# Side-chain swaps in a minibinder against an SRPBCC domain protein

The target was an SRPBCC domain-containing protein from unclassified Acidobacteriota.

Target sequence: MRRTQPEPDERFEQNIVIAATPATVFECFFRPEALRAWWQVVRSVTTPVALGVYAVEWAPTPYRDDVLGTLGGVFHGTVVEVRPGHQFLVADAYWVPPQGEPIGPMVFEVTCRPDPEGCRLHVRQDGYEPSPRWRRYYAVTARGWQVSLIALKRYAEDSGS

Starting binder: MKIKKSEFYRTLLKRIRRFIEENGIEDPEDIERYVKVVFRFVKKNNRPPTDEEFLYLYRKLFE

The predicted pose of the binder on its target:
């Protein structure tokens, strides 16, 4: 029986401490004005209930990735767990680039835990496959999250605690 | 065992939507309640419900 043990890069995970309440940080993943400010989302439908839609859209980039083509597009899925102010999980998630085939299915989970300095945010994205296109998507996404989490920290801390 | 969490959740969602449709669960509040019970089962048992367990959970919730 060949194991289906995940590959080392099958998922992305990152933690960051943000000097804002867990509820404040949580809401930044749903409020349109927040999504626009920290994540550069141009349109969104985010419904924090079971079976709700979670969809965020970015403008097409003026540049092209050698493997993925134009970046931007839509990341969408279905909310399957939600603990308001603390955690949500999106499943059956896909990235739909401006051109080319969708990438998915994925799982996207955000957890906001209390921390002495505010909130410990954990972001996880699962479902990566070992193909060249998926490996490139992982690389691009991991770099994107590093930049975006710094922007989220800045936004949430400036908006108050 | 298939086995990626992404495939597990996709398959589970299909079964949930099918069950909801087949059993006429239309009220948004009832859908929310049922979905929460199903996911609680998954979390507790670390596996999806069987078809019989889907029905059991429905009956227990709605009688």
């Amino acid at each position: 029986m060949r194991r289906t043990q995940p590959e080392p890069d099958e998922r992305f995970e990152q933690n960051i401490v943000i000097a804002a309440t867990p509820a404040t940080v949580f809401e930044c993943f749903f409020r349109p004005e927040a999504l626009r400010a920290w994540w550069q989302v141009v349109r969104s439908v985010t419904t924090p209930v079971a079976l709700g839609v979670y969809a965020v859209e970015w403008a097409p980039t003026p540049y092209r990735d050698d493997v993925l083509g134009t970046l931007g597009g839509v990341f969408h899925g279905t909310v399957v767990e939600v603990r308001p102010g603390h955690q949500f999980l999106v499943a059956d998630a896909y990235w739909v680039p401006p051109q080319g085939e969708p990438i998915g299915p994925m799982v996207f989970e955000v957890t906001c835990r209390p921390d002495p300095e505010g909130c410990r945010l954990h972001v996880r994205q699962d479902g990566y496959e070992p193909s060249p296109r998926w490996r490139r998507y992982y690389a691009v996404t991991a770099r994107g999250w590093q930049v975006s989490l710094i922007a989220l920290k800045r936004y949430a801390e400036d908006s108050g605690s | 065992m298939k086995i990626k969490k992404s495939e597990f959740y996709r398959t589970l969602l299909k079964r949930i939507r099918r069950f909801i449709e087949e059993n006429g669960i239309e009220d948004p509040e009832d859908i929310e309640r049922y979905v929460k019970v199903v996911f609680r089962f998954v979390k507790k048992n670390n596996r999806p419900p069987t078809d019989e367990e889907f029905l059991y959970l429905y009956r227990k919730l709605f009688e």

All structures and binding effects described here were computed, not measured.

## 1. p.Arg10Lys

Binder Arg10, in helix 1, lay against target Asp92 and Pro105. Judged against the parent sequence (the best so far), the predicted effect on binding was a reduction, and the swap was dropped. Lysine kept both contacts and added a hydrogen bond to target Tyr94, so the contacts did not explain the loss.

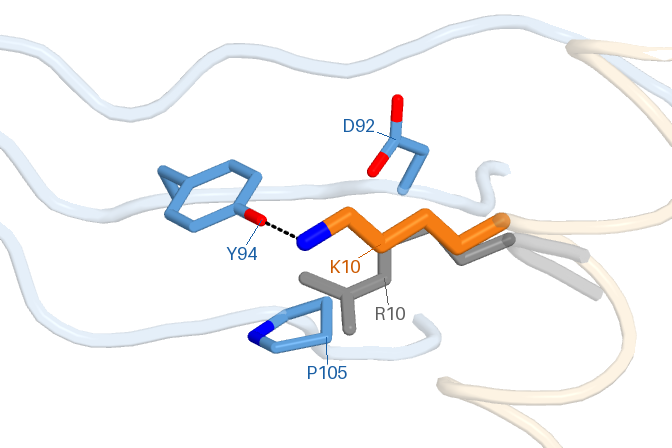
The p.Arg10Lys swap (old side chain gray, new orange) beside target Asp92, Tyr94 and Pro105 (blue). Here and below, any dashes link polar atoms that lie close in one sampled model; some don't hold up in repeat predictions, and the text doesn't count them.

## 2. p.Glu7Gln + p.Glu32Phe + p.Phe39Trp

Binder Glu7 grazed target Pro105. In helix 2, Glu32 hydrogen-bonded to the backbone of target Ala50, and Phe39 rested on target Val80. These swaps produced much weaker predicted binding and were discarded. No reliable pose emerged; the lost hydrogen bond and the bulkier rings were both plausible causes.

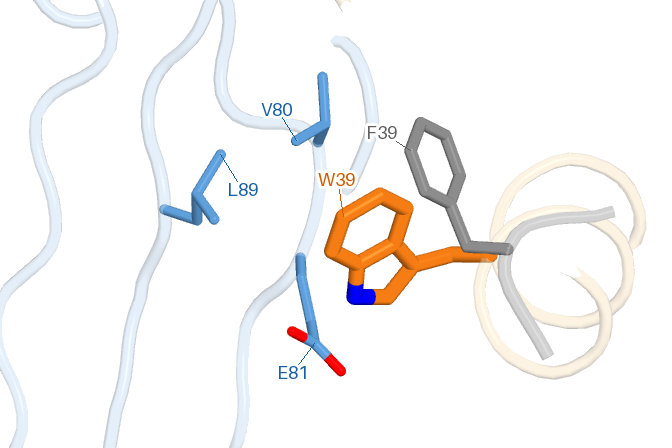
The p.Phe39Trp swap with target Val80, Glu81 and Leu89.

## 3. p.Lys2Asn + p.Tyr9His

Binder Lys2 had no lasting contact, while Tyr9 covered target Val80, Leu89, Ala91 and Val107. Following the swaps, the modelled complex was less stable, so the parent sequence stayed. The binder shifted, His9 only brushed target Asp92 and Val107, and binder Arg10 and Leu13 lost contacts. Smaller, more polar histidine probably covered this hydrophobic patch poorly, though it was not tested alone.

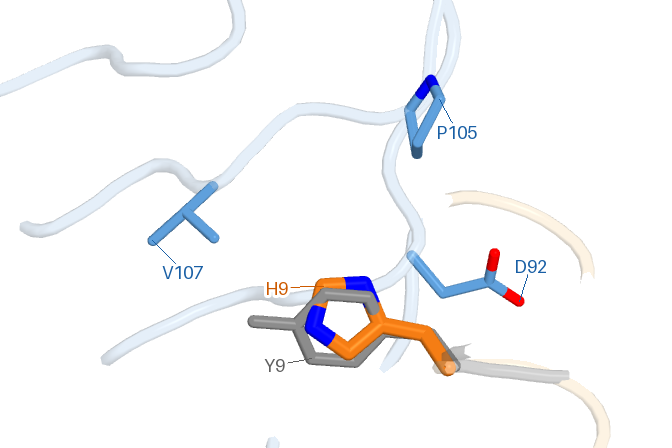
The p.Tyr9His swap near target Asp92, Pro105 and Val107, with the old binder overlaid on the new pose.

## 4. p.Lys5Arg + p.Ile31Phe

Binder Lys5 sat near the like charges of target Arg11 and Arg124, and Ile31 skimmed target Leu51. Given these swaps, the binder was expected to bind about as well, and they were not kept. Arg5 formed salt bridges with target Glu109 and Asp126 but remained beside Arg124, where repulsion may have offset them. Phe31 found no stable partner.

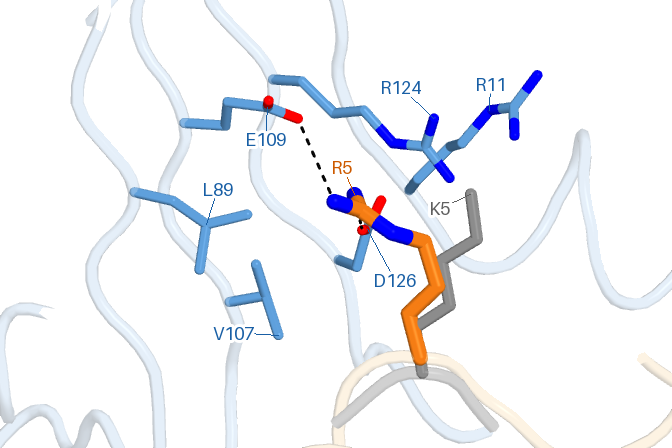
The p.Lys5Arg swap among target Arg11, Glu109, Arg124 and Asp126.

## 5. p.Leu13Pro

Binder Leu13, within helix 1, nestled against target Thr78, Val80 and Ala91. Predicted affinity fell sharply, and the design was rejected. The binder could not be placed with confidence. Proline lacks the amide hydrogen needed in mid-helix, so it probably distorted the helix as well as removing leucine's packing.

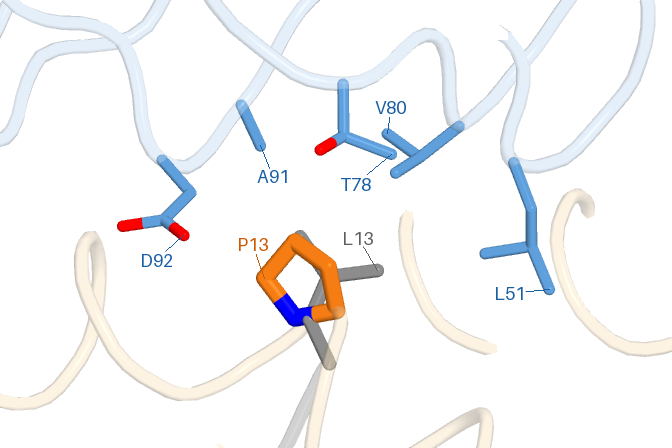
The p.Leu13Pro swap facing target Thr78, Val80 and Ala91.

## 6. p.Ser6Tyr + p.Glu32Leu

Binder Ser6 touched target Pro105 and Met106 and hydrogen-bonded to the Pro105 backbone; Glu32 bonded to the backbone of target Ala50. The computed effect was a large reduction in binding, leaving the parent sequence unchanged. The pose was uncertain. Tyrosine may have been too large for serine's place, and leucine could not supply glutamate's hydrogen bond.

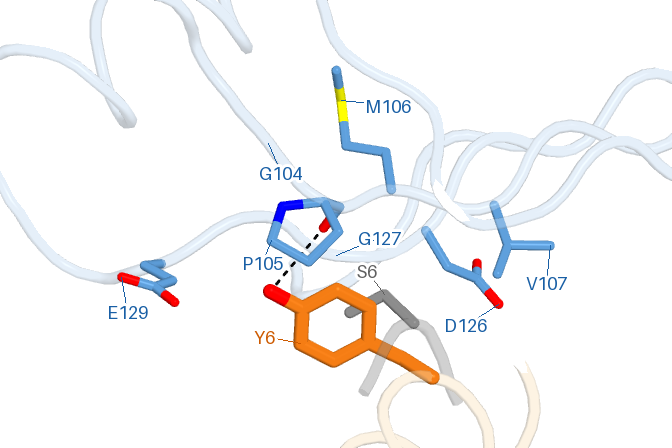
The p.Ser6Tyr swap beside target Pro105, Met106 and Val107.

## 7. p.Val35Gln

Binder Val35, in helix 2, leaned on target Ala50 and Leu51. The swap produced weaker predicted binding and was set aside. With no dependable pose to inspect, one inference was that long, polar glutamine suited this nonpolar contact poorly.

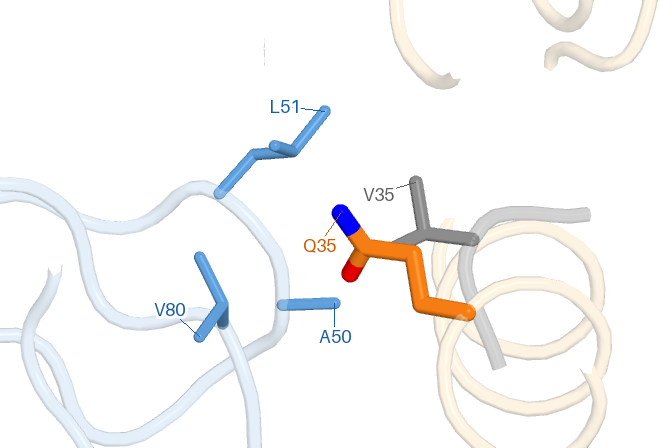
The p.Val35Gln swap with target Ala50, Leu51 and Val80.

## 8. p.Ser6Pro

Binder Ser6, near the start of helix 1, contacted target Pro105 and Met106. Following the swap, the modelled complex was far less stable, and serine stayed. No trustworthy pose was found. Proline could not donate serine's hydrogen bond to the Pro105 backbone, which may have mattered in this sequence.

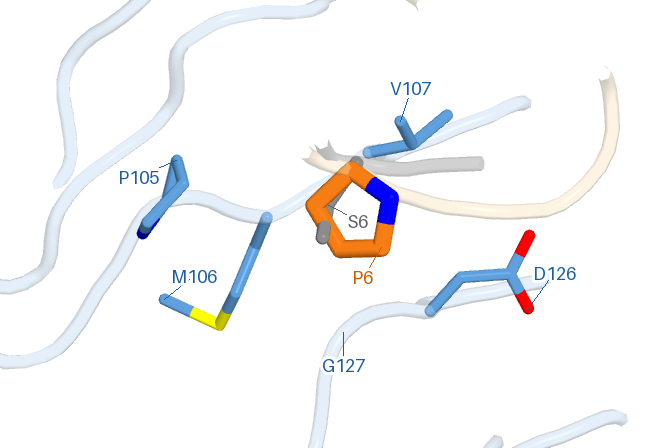
The p.Ser6Pro variant overlaid on the earlier pose, near target Pro105, Met106 and Val107.

## 9. p.Ile3Leu + p.Glu7Asp + p.Ile31Pro

Binder Ile3 met target Thr4, while Glu7 and Ile31 lightly touched target Pro105 and Leu51, respectively. With these swaps the binder was expected to bind worse, and none was retained. Its placement was unresolved. Proline may have disturbed helix 2, but the conservative swaps could also have contributed.

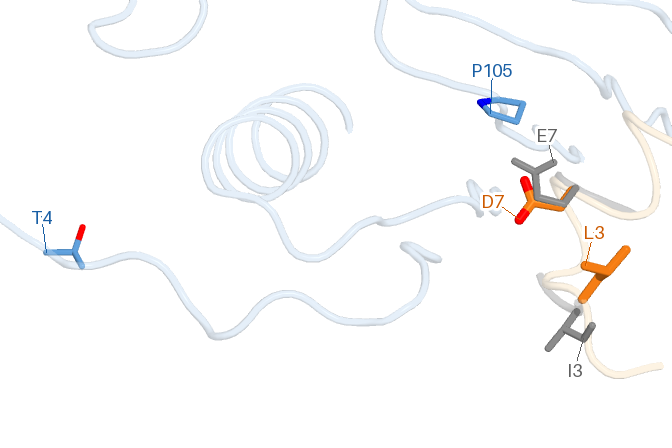
The p.Ile3Leu and p.Glu7Asp swaps with target Thr4 and Pro105.

## 10. p.Lys5Glu + p.Arg10Lys + p.Ile31Gln

Binder Lys5 faced target Arg11 and Arg124, Arg10 lay on target Asp92 and Pro105, and Ile31 grazed target Leu51. Predicted affinity increased, and this design became the parent sequence.

Glu5 packed against target Val107 and formed a salt bridge with Arg124, although it sat near the like charge of Asp126. Lys10 again bonded to target Tyr94, and Gln31 remained peripheral. Binder Lys4 also gained a hydrogen bond to the target Tyr128 backbone. Since p.Arg10Lys alone had fared worse, turning repulsion into attraction at position 5 was a plausible explanation, though no design isolated it.

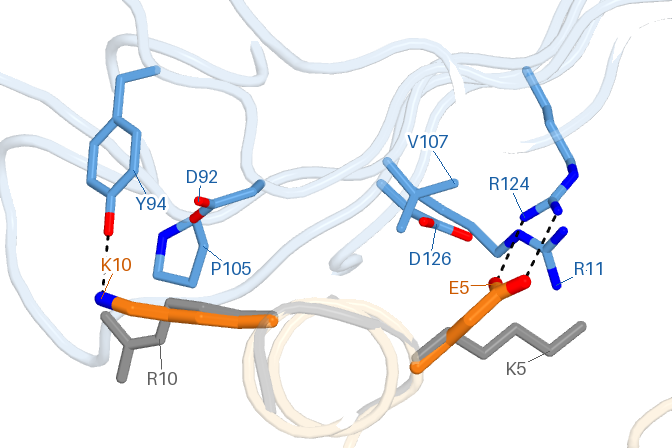
The p.Lys5Glu and p.Arg10Lys swaps with target Asp92, Tyr94, Pro105, Val107, Arg124 and Asp126.

## 11. p.Glu5Phe + p.Tyr9Phe + p.Glu21Lys

Binder Glu5 paired with target Arg124, Tyr9 covered the patch around target Val80, and Glu21 had no lasting contact. The predicted effect was a large reduction in binding, so the swaps were dropped. The binder shifted: Phe5 touched target Val107 and Asp126 with no salt bridge, and Phe9 kept only Val107. These losses probably outweighed a new salt bridge from binder Lys4 to target Glu129.

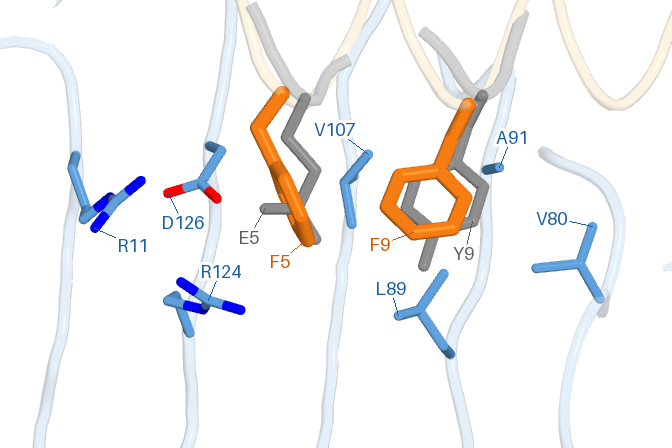
The p.Glu5Phe and p.Tyr9Phe swaps near target Val80, Val107, Arg124 and Asp126.

## 12. p.Glu7Asp + p.Val35Ile + p.Lys43Leu

Binder Glu7 rested on target Pro105, Val35 touched target Ala50 and Leu51, and Lys43 formed a salt bridge with target Glu81. The swaps produced much weaker predicted binding and were rejected. No pose was convincing. Leucine could not keep the salt bridge, and isoleucine may have crowded position 35.

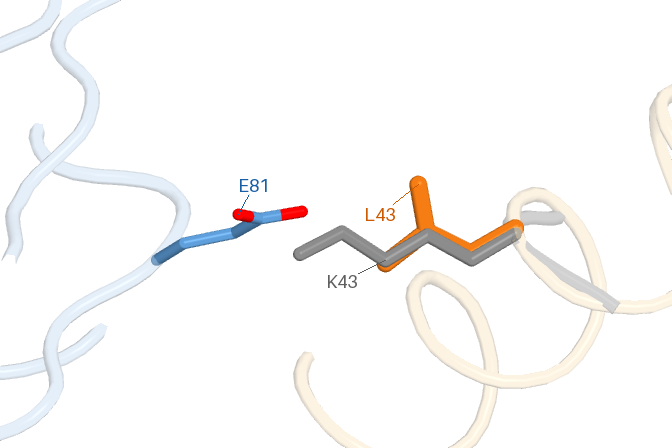
The p.Lys43Leu swap near target Glu81, with the variant overlaid on the earlier pose.

## 13. p.Leu13Phe + p.Ile20Thr

Binder Leu13 sat against target Thr78, Val80 and Ala91, while Ile20 just reached target Leu51. Following these swaps, the modelled complex was far less stable, and the parent sequence stood. The binding geometry was uncertain. A rigid ring may not have fitted leucine's space, or polar threonine may have weakened the binder's own packing.

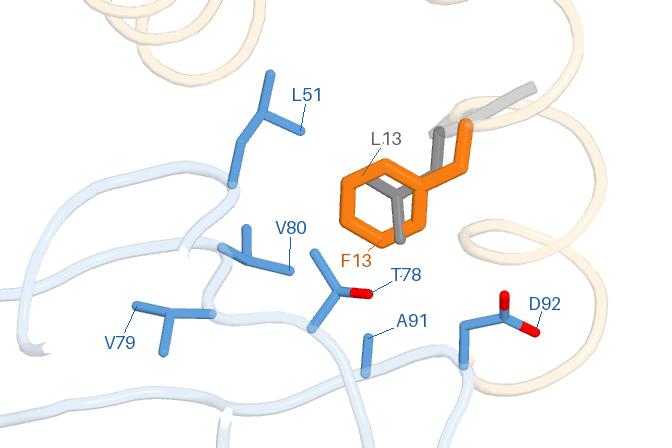
The p.Leu13Phe swap facing target Thr78, Val80 and Ala91.

## 14. p.Tyr9Ser + p.Ile20Val + p.Lys43Met

Binder Tyr9 spanned target Val80, Leu89, Ala91 and Val107, Ile20 brushed target Leu51, and Lys43 paired with target Glu81. Given these swaps, the binder was expected to bind much worse, and they were discarded. No reliable placement emerged. Serine probably left the hydrophobic patch uncovered, while methionine removed the charge pairing.

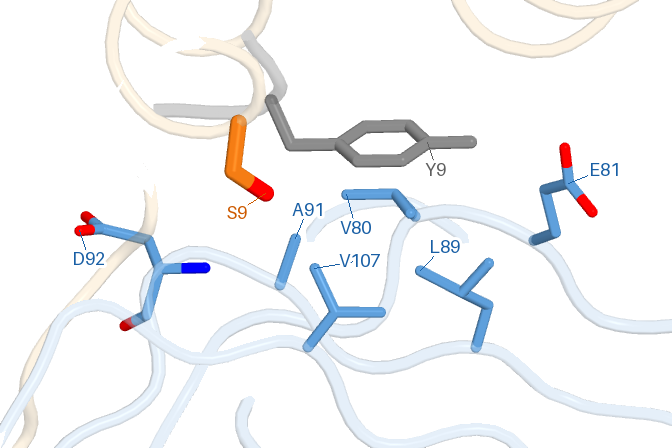
The p.Tyr9Ser swap near target Val80, Leu89, Ala91 and Val107, with the variant overlaid on the earlier pose.

## 15. p.Lys4Ser + p.Leu13Phe + p.Lys43Pro

Binder Lys4 bonded to the target Tyr128 backbone, Leu13 contacted target Thr78, Val80 and Ala91, and Lys43 paired with target Glu81. Predicted affinity dropped steeply, and nothing was carried forward. The pose was again unresolved. Phe13 was shared with design 13, but losing either lysine or placing proline in helix 2 could also have been responsible.

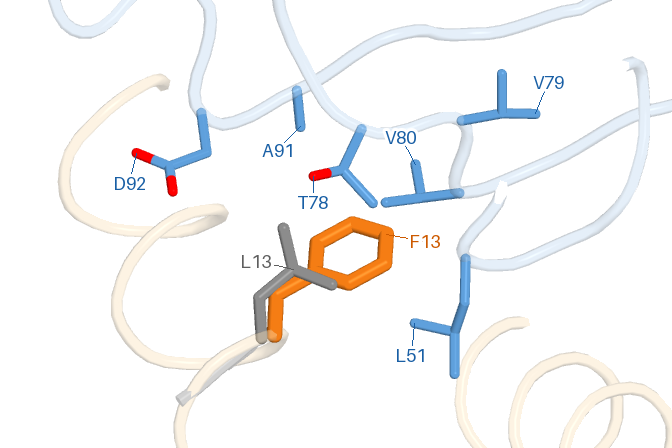
The p.Leu13Phe swap near target Thr78, Val80 and Ala91, with the variant overlaid on the earlier pose.

## 16. p.Ser6Pro

Binder Ser6 still touched target Pro105 and Met106 and bonded to the Pro105 backbone. The predicted effect on binding was an improvement, and this design became the parent sequence.

Pro6 gave up the hydrogen bond but extended its packing to target Val107, Asp126 and Gly127. Binder Lys4 traded its bond to target Tyr128 for a salt bridge with target Glu10, and Leu13 lost target Ala91. Proline is often tolerated in a helix's first turn, which needs no amide hydrogen from it. The same swap had fared far worse in design 8, so its benefit apparently depended on one or more swaps from design 10.

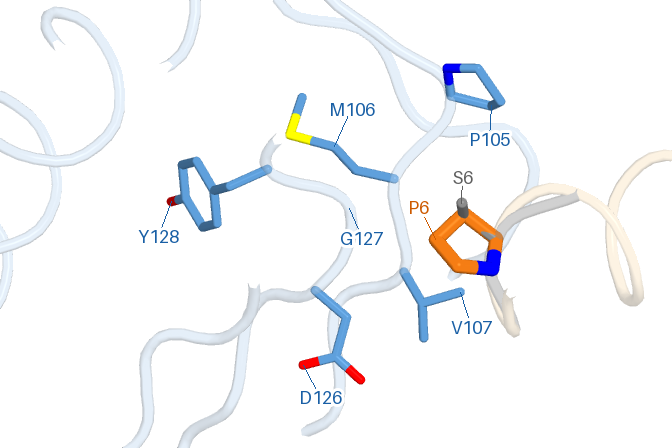
The p.Ser6Pro swap against target Pro105, Met106, Val107, Asp126 and Gly127.

## 17. p.Val35Ala + p.Val37Leu

Binder Val35 touched target Ala50 and Leu51, while Val37 had no lasting target contact. The pair produced tighter predicted binding and was kept.

Ala35 retained only Leu51, and Leu37 stayed off the target. Binder Leu13, Ile16 and Lys36 gained contacts with target Ala91, Leu51 and Ala50, respectively, while Tyr9 lost target Leu89 and Leu13 lost target Val80. Smaller alanine may have let the helices settle differently. Both new residues also favor helices more than valine does, so neither could be credited alone.

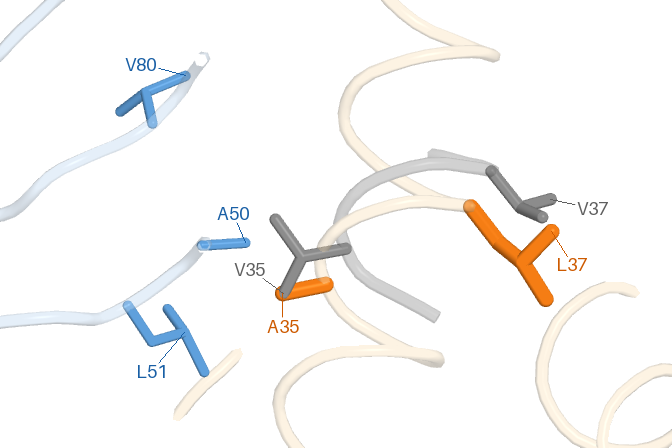
The p.Val35Ala and p.Val37Leu swaps with target Ala50, Leu51 and Val80.

## What the predictions favored

Design 17 was the best overall, with a confidently modelled interface and far better predicted binding than the start. It carried p.Lys5Glu + p.Ser6Pro + p.Arg10Lys + p.Ile31Gln + p.Val35Ala + p.Val37Leu.

Final binder: MKIKEPEFYKTLLKRIRRFIEENGIEDPEDQERYAKLVFRFVKKNNRPPTDEEFLYLYRKLFE

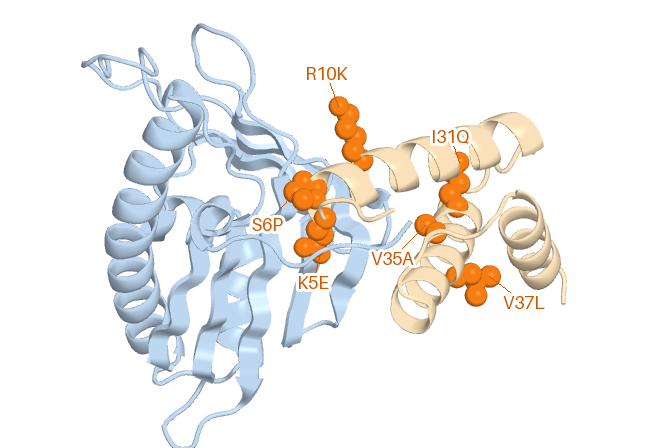
The final complex, with the target pale blue, the binder pale orange and side chains differing from the start as orange spheres.

On binder helix 1, the predictions favored an acid at position 5 opposite target Arg124 and, in that background, proline at 6 against target Pro105 to Val107. Tyrosine at 9 covered target Val80 and Ala91, and leucine at 13 met target Thr78 and Ala91; every design replacing either fared worse. Lys10 reached target Tyr94 but had not helped alone.

On helix 2, they favored a small nonpolar residue at 35 against target Leu51, with Glu32 beside target Val49 and Ala50, and Phe39 on target Ala50 and Val80. The binder's N-terminal loop added backbone hydrogen bonds to target Arg2 and Thr4.

Designs fared poorly with proline inside a helix, bulk at binder positions 6 or 13, glutamine at 35, or the loss of Glu32 or Lys43. Many of these warnings came from combined swaps with uncertain poses, making them tentative for any single residue.